A binder at this site has to cover hydrophobic side chains on the target's strands while accommodating acidic and basic residues on the neighbouring helices, and any polar group it takes out of water needs a new partner. The target was a bacterial recombinase zinc beta ribbon domain-containing protein, and the binder was a nanobody. All structures and rankings here came from prediction, with no affinity ever measured.

Target sequence: MTKTKLIPLEELYEKNTIGVKLVEQTRSYQTALAGEKIEKKISRTKYLKVCCSCGKPYESHKYNSYACGHRCRQNIIYRRKKGLNPLGNIEQLTKEKRIREIKERLGYL

Starting nanobody: EVQLVESGGGVVQPGGSLRLSCAASGFTGRFLEEYWYRQAAGIERELIARIDILGIVDYVDSVKGRFTISRDNSENTMYLQMNSLRAEDTGLYYCAKLYFDRGVGRPVLIWGQGTLVTVSS

Numbering runs sequentially along each chain rather than following an antibody scheme. Mutations are always in the binder, and "the parent" means the best design at the time.

The first variant, Arg30Gly/Arg102Ser, ranked lower than the start. In CDR1, Arg30 had hydrogen-bonded to target Tyr63, while Arg102 in CDR3 had formed a salt bridge with target Glu10. The variant could not be placed reliably. Losing these long polar side chains may explain that, but their effects could not be separated.

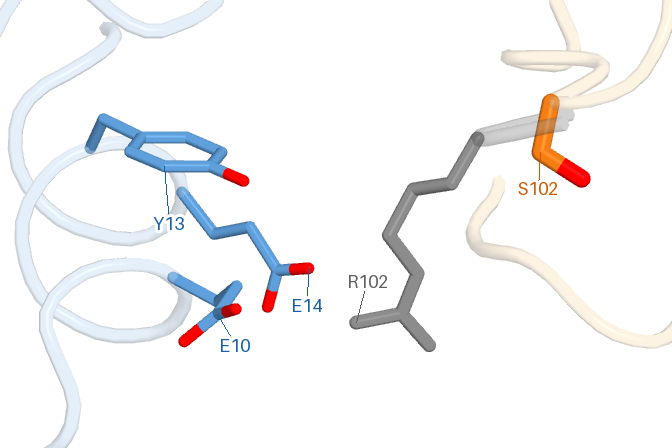
Arg102Ser near target Glu10, Tyr13 and Glu14, with the old side chain gray, the new one orange and target residues blue. Here and below, any dashes link polar atoms that lie close in one sampled model; the description keeps to bonds found in a majority of the models.

Ile53Pro also came out behind in the prediction. This CDR2 isoleucine had rested against target Thr17, Ile18 and Gly19, and no dependable binding geometry emerged with proline. Proline restricts the backbone and may have distorted the loop.

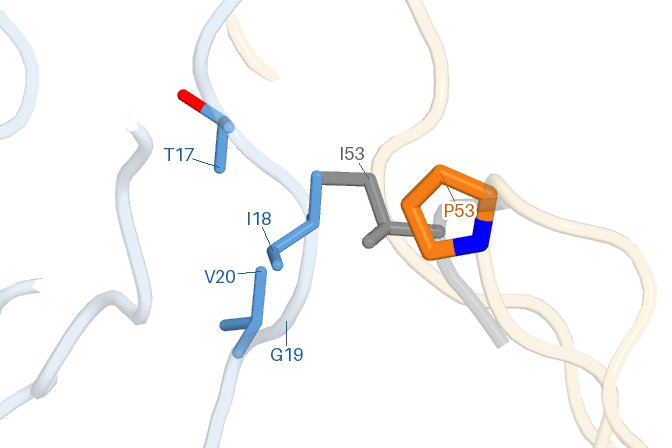
Ile53Pro beside target Thr17, Ile18, Gly19 and Val20.

Ile56Tyr ranked about level with the parent, which was kept. Ile56 in CDR2 had only grazed target Arg100, and tyrosine found no lasting partner, so the ring apparently added little. Binder Arg102 also stopped packing against target Glu10.

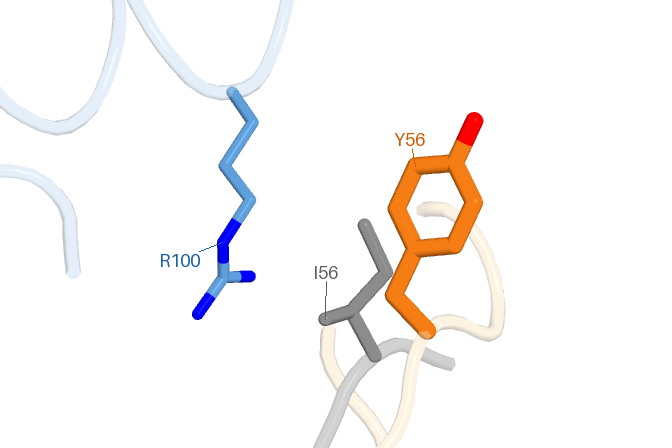
Ile56Tyr with target Arg100.

Ile53Arg/Phe100Val ranked higher and became the parent. Where isoleucine had offered only packing, Arg53 hydrogen-bonded to the backbone of target Lys15 and Thr17 and lay against Lys15. Arginine's several donors suit the carbonyls typically exposed where a helix ends. In CDR3, Val100 kept phenylalanine's contact with target Tyr63. Elsewhere, binder Glu33 gained a salt bridge to target Lys103, Ile56 met target Ile99, and the Val57 backbone bonded to target Arg100. Neither mutation was tested alone, so the credit belongs to the pair.

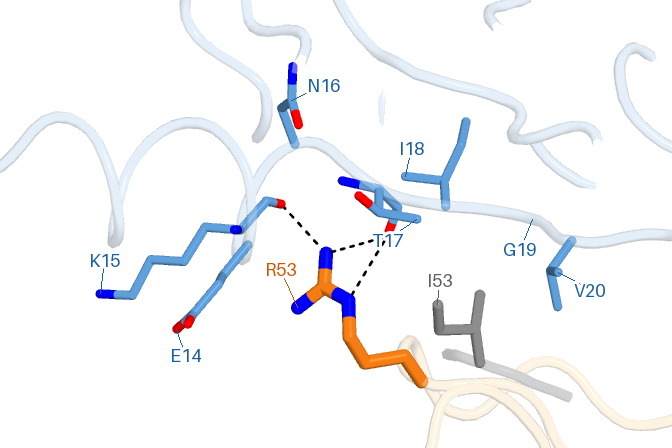
Ile53Arg along the target segment from Glu14 to Val20.

Arg30His/Arg50Gly ranked far below this new parent. There, Arg30 had formed a salt bridge with target Glu14, and Arg50 in CDR2 had bonded to the backbone of target Tyr108. The variant yielded no convincing complex, plausibly because histidine is shorter and mostly neutral, and glycine has no side chain.

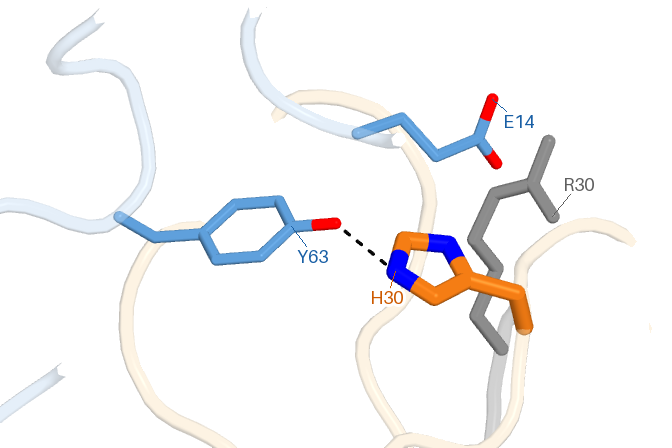
Arg30His with target Glu14 and Tyr63.

Arg30Leu was predicted to destabilize the complex. Leucine still touched target Glu14 but could not pair with its charge, and binder Gly105 lost a backbone hydrogen bond to target Tyr47. New contacts, including a salt bridge from binder Arg102 to Glu14, apparently did not compensate.

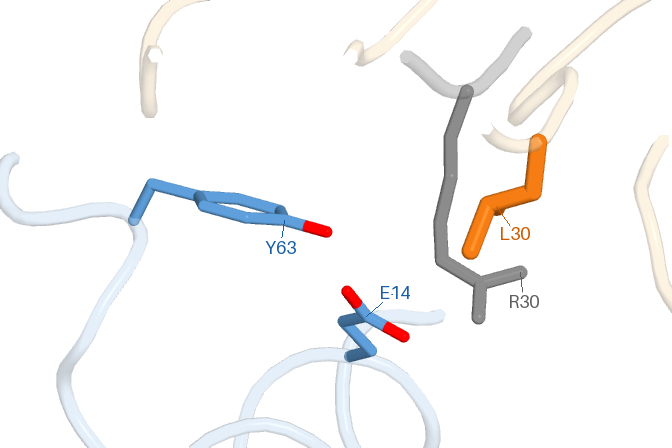
Arg30Leu with target Glu14 and Tyr63.

Arg53Tyr came out far behind. Arginine's bonds to the target backbone at Lys15 and Thr17 gave way to an uncertain placement of the whole binder. A rigid ring with one hydroxyl probably could not reproduce that bonding pattern.

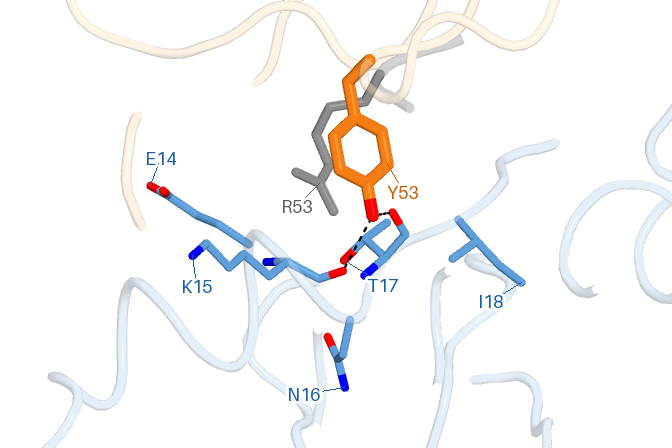
Arg53Tyr beside target residues Glu14 through Ile18.

Ile56Val/Arg106Ser ranked lower. Ile56 had packed against target Glu96 and Ile99, whereas the smaller valine merely brushed target Arg100. In CDR3, serine offered nothing to replace Arg106's bond to the backbone of target Ser43, and the Gly105 bond to target Tyr47 disappeared. Either shortening could have been responsible.

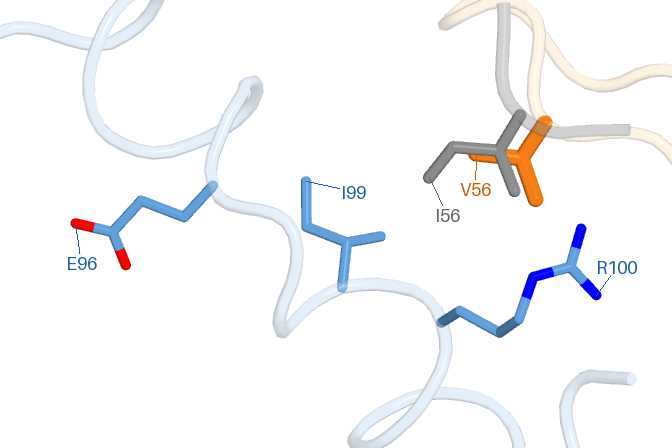
Ile56Val near target Glu96, Ile99 and Arg100.

Ile56Leu/Arg106Lys likewise fell behind the parent. Leucine leaned on target Arg100 instead of Glu96 and Ile99. Lysine lost the Ser43 bond and only skimmed target Tyr47, which binder Pro107 now contacted. Hydrophobicity and charge were both conserved, suggesting that shape mattered at one or both positions.

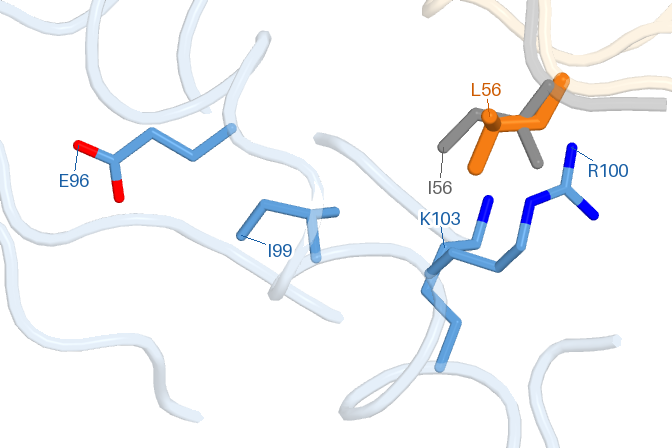
Ile56Leu near target Glu96, Ile99, Arg100 and Lys103.

Arg53Ser was predicted to destabilize the complex severely, and no trustworthy arrangement was found. Serine can donate a hydrogen bond, but it was probably too short to span the target backbone at Lys15 and Thr17 as arginine had.

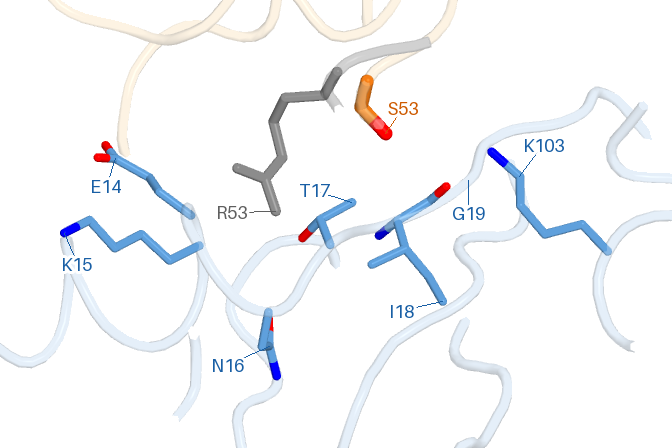
Arg53Ser with target Glu14 through Gly19 and Lys103.

Ile56Thr/Val57Thr ranked much lower. In the parent, Ile56 had covered target Glu96 and Ile99 while the Val57 backbone bonded to target Arg100. Making both side chains polar may have weakened this patch, though the model was too uncertain to show how.

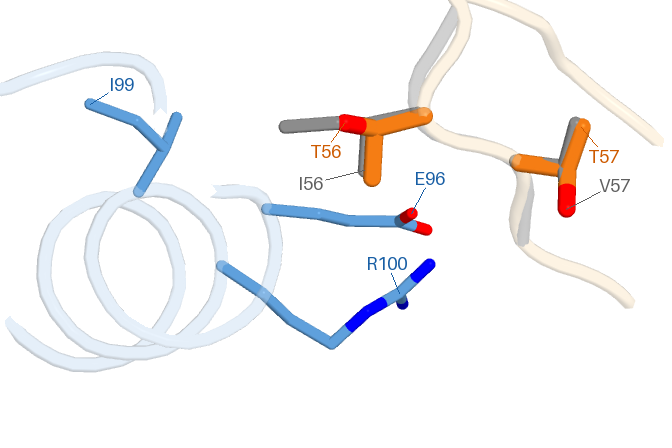
Ile56Thr/Val57Thr laid onto the parent's pose, with target Glu96, Ile99 and Arg100.

Arg53Ser/Ile56Asp also finished far behind, without a reliable binding mode. Serine in place of the backbone-bonding Arg53 had already been very costly alone. Aspartate would put a negative charge near target Glu96 and hydrophobic Ile99, but any added penalty could not be distinguished.

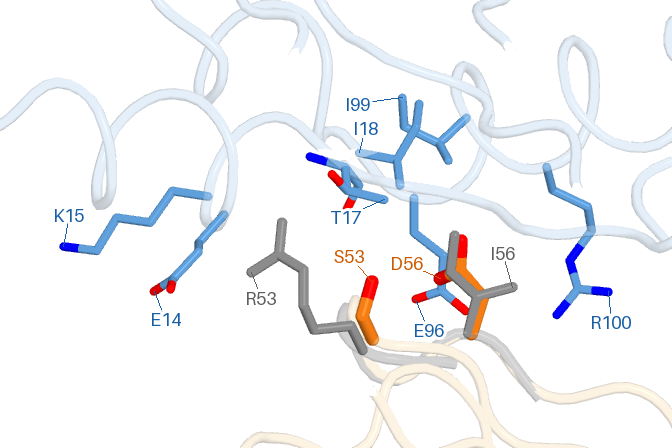
Arg53Ser/Ile56Asp laid onto the parent's pose, with target residues including Lys15, Thr17, Glu96 and Ile99.

Val57Thr/Arg102Ile came out ahead in the prediction, and both mutations were carried forward. Thr57 kept the backbone bond to target Arg100, while Ile102 gave up the salt bridge to target Glu10 and made no persistent contact. Binder Arg50 gained a bond to the backbone of target Val20, and Pro107 settled against target Tyr47 and Tyr63, although Gly105 lost its bond. The mutated residues' own contacts did not explain the gain. Since Thr57 was tolerated here, Ile56Thr became the likelier cause of the earlier double-threonine result.

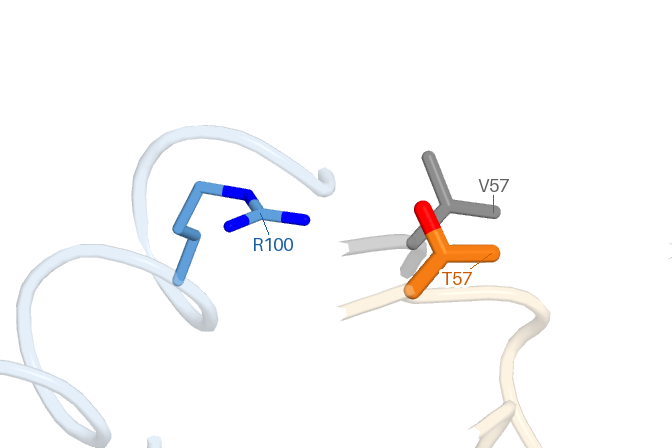
Val57Thr with target Arg100.

Arg53Asn/Ile56Leu ranked far lower than the updated parent. Arg53 had by now been bonding to the backbone of target Glu14, Lys15 and Thr17, with Ile56 against target Glu96, Ile99 and Arg100. The variant had no well-defined position on the target. Asparagine's shorter reach and missing charge were plausible causes, though leucine may have contributed.

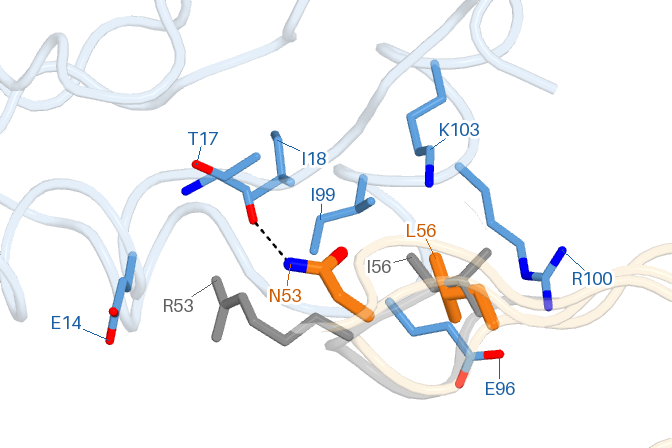
Arg53Asn/Ile56Leu with target residues including Glu14, Thr17, Ile99 and Arg100.

Leu54Phe was predicted to stabilize the complex and joined the parent. This CDR2 leucine had contacted target Ile18 and Ile99. Phenylalanine kept both and reached target Thr94, suggesting that the ring filled the space between strand and helix more fully. Binder Arg50 also bonded to the backbone of target Tyr108, while Thr57 lost its bond to target Arg100.

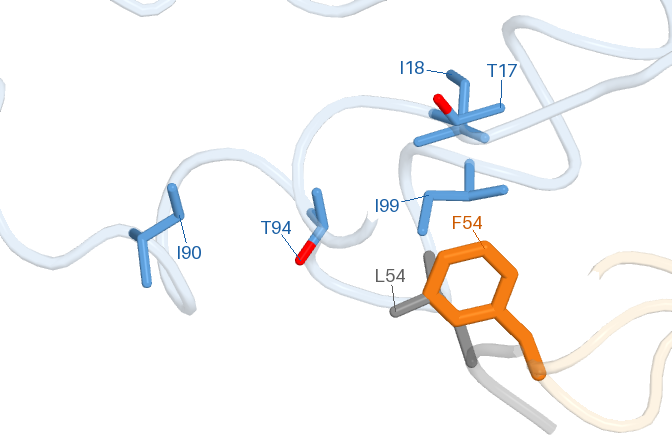
Leu54Phe among target Thr17, Ile18, Ile90, Thr94 and Ile99.

Glu33Leu/Pro107Tyr came out far behind. Glu33 in CDR1 had touched target Val20 and paired with target Lys103, while Pro107 in CDR3 had sat against target Tyr47 and Tyr63. No credible complex was obtained, so the lost charge, crowding by tyrosine and an altered loop all remained possible explanations.

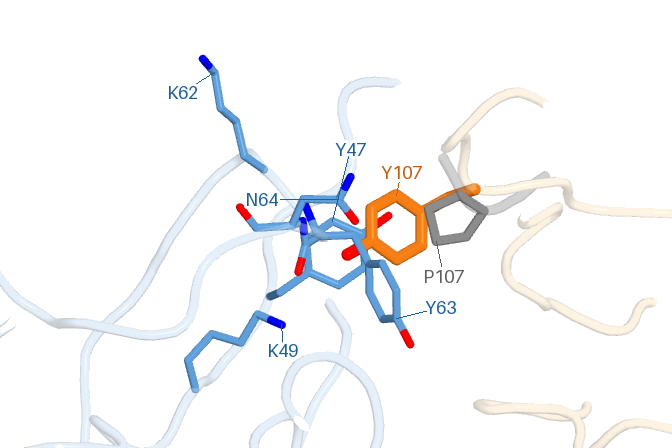
Pro107Tyr laid onto the parent's pose, with target residues including Tyr47 and Tyr63.

The best design overall was Ile53Arg/Leu54Phe/Val57Thr/Phe100Val/Arg102Ile. It ranked far higher than the start, although its interface was predicted with only moderate confidence.

Final sequence: EVQLVESGGGVVQPGGSLRLSCAASGFTGRFLEEYWYRQAAGIERELIARIDRFGITDYVDSVKGRFTISRDNSENTMYLQMNSLRAEDTGLYYCAKLYVDIGVGRPVLIWGQGTLVTVSS

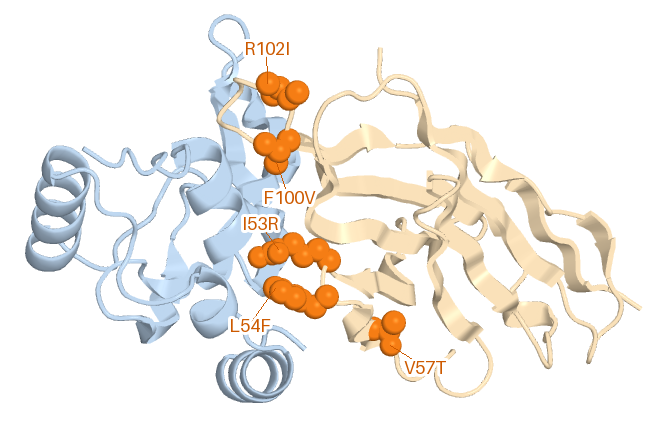
The final complex, with the target pale blue, the binder pale orange and side chains that differ from the start as orange spheres.

For this target, the predictions favored a CDR2 combining backbone recognition with hydrophobic packing. That meant arginine at 53 for the target backbone at Glu14, Lys15 and Thr17, phenylalanine at 54 against target Ile18, Thr94 and Ile99, and probably isoleucine at 56 beside Ile99. Around this core, the preferred design matched charges, with binder Arg30 facing target Glu14 and binder Glu33 and Asp52 facing target Lys103. It also used Arg50 to bond to the target backbone, and Leu32, Val100 and Pro107 to cover target Tyr63. The salt bridge from position 102 appeared dispensable.

The predictions argued most clearly against replacing Arg53, whether with a small polar residue or an aromatic one, and also against proline at 53 and leucine at 30. Polar or reshaped side chains at 56 and replacements of Glu33, Arg50, Arg106 or Pro107 looked unfavorable too, though that evidence came only from paired mutations.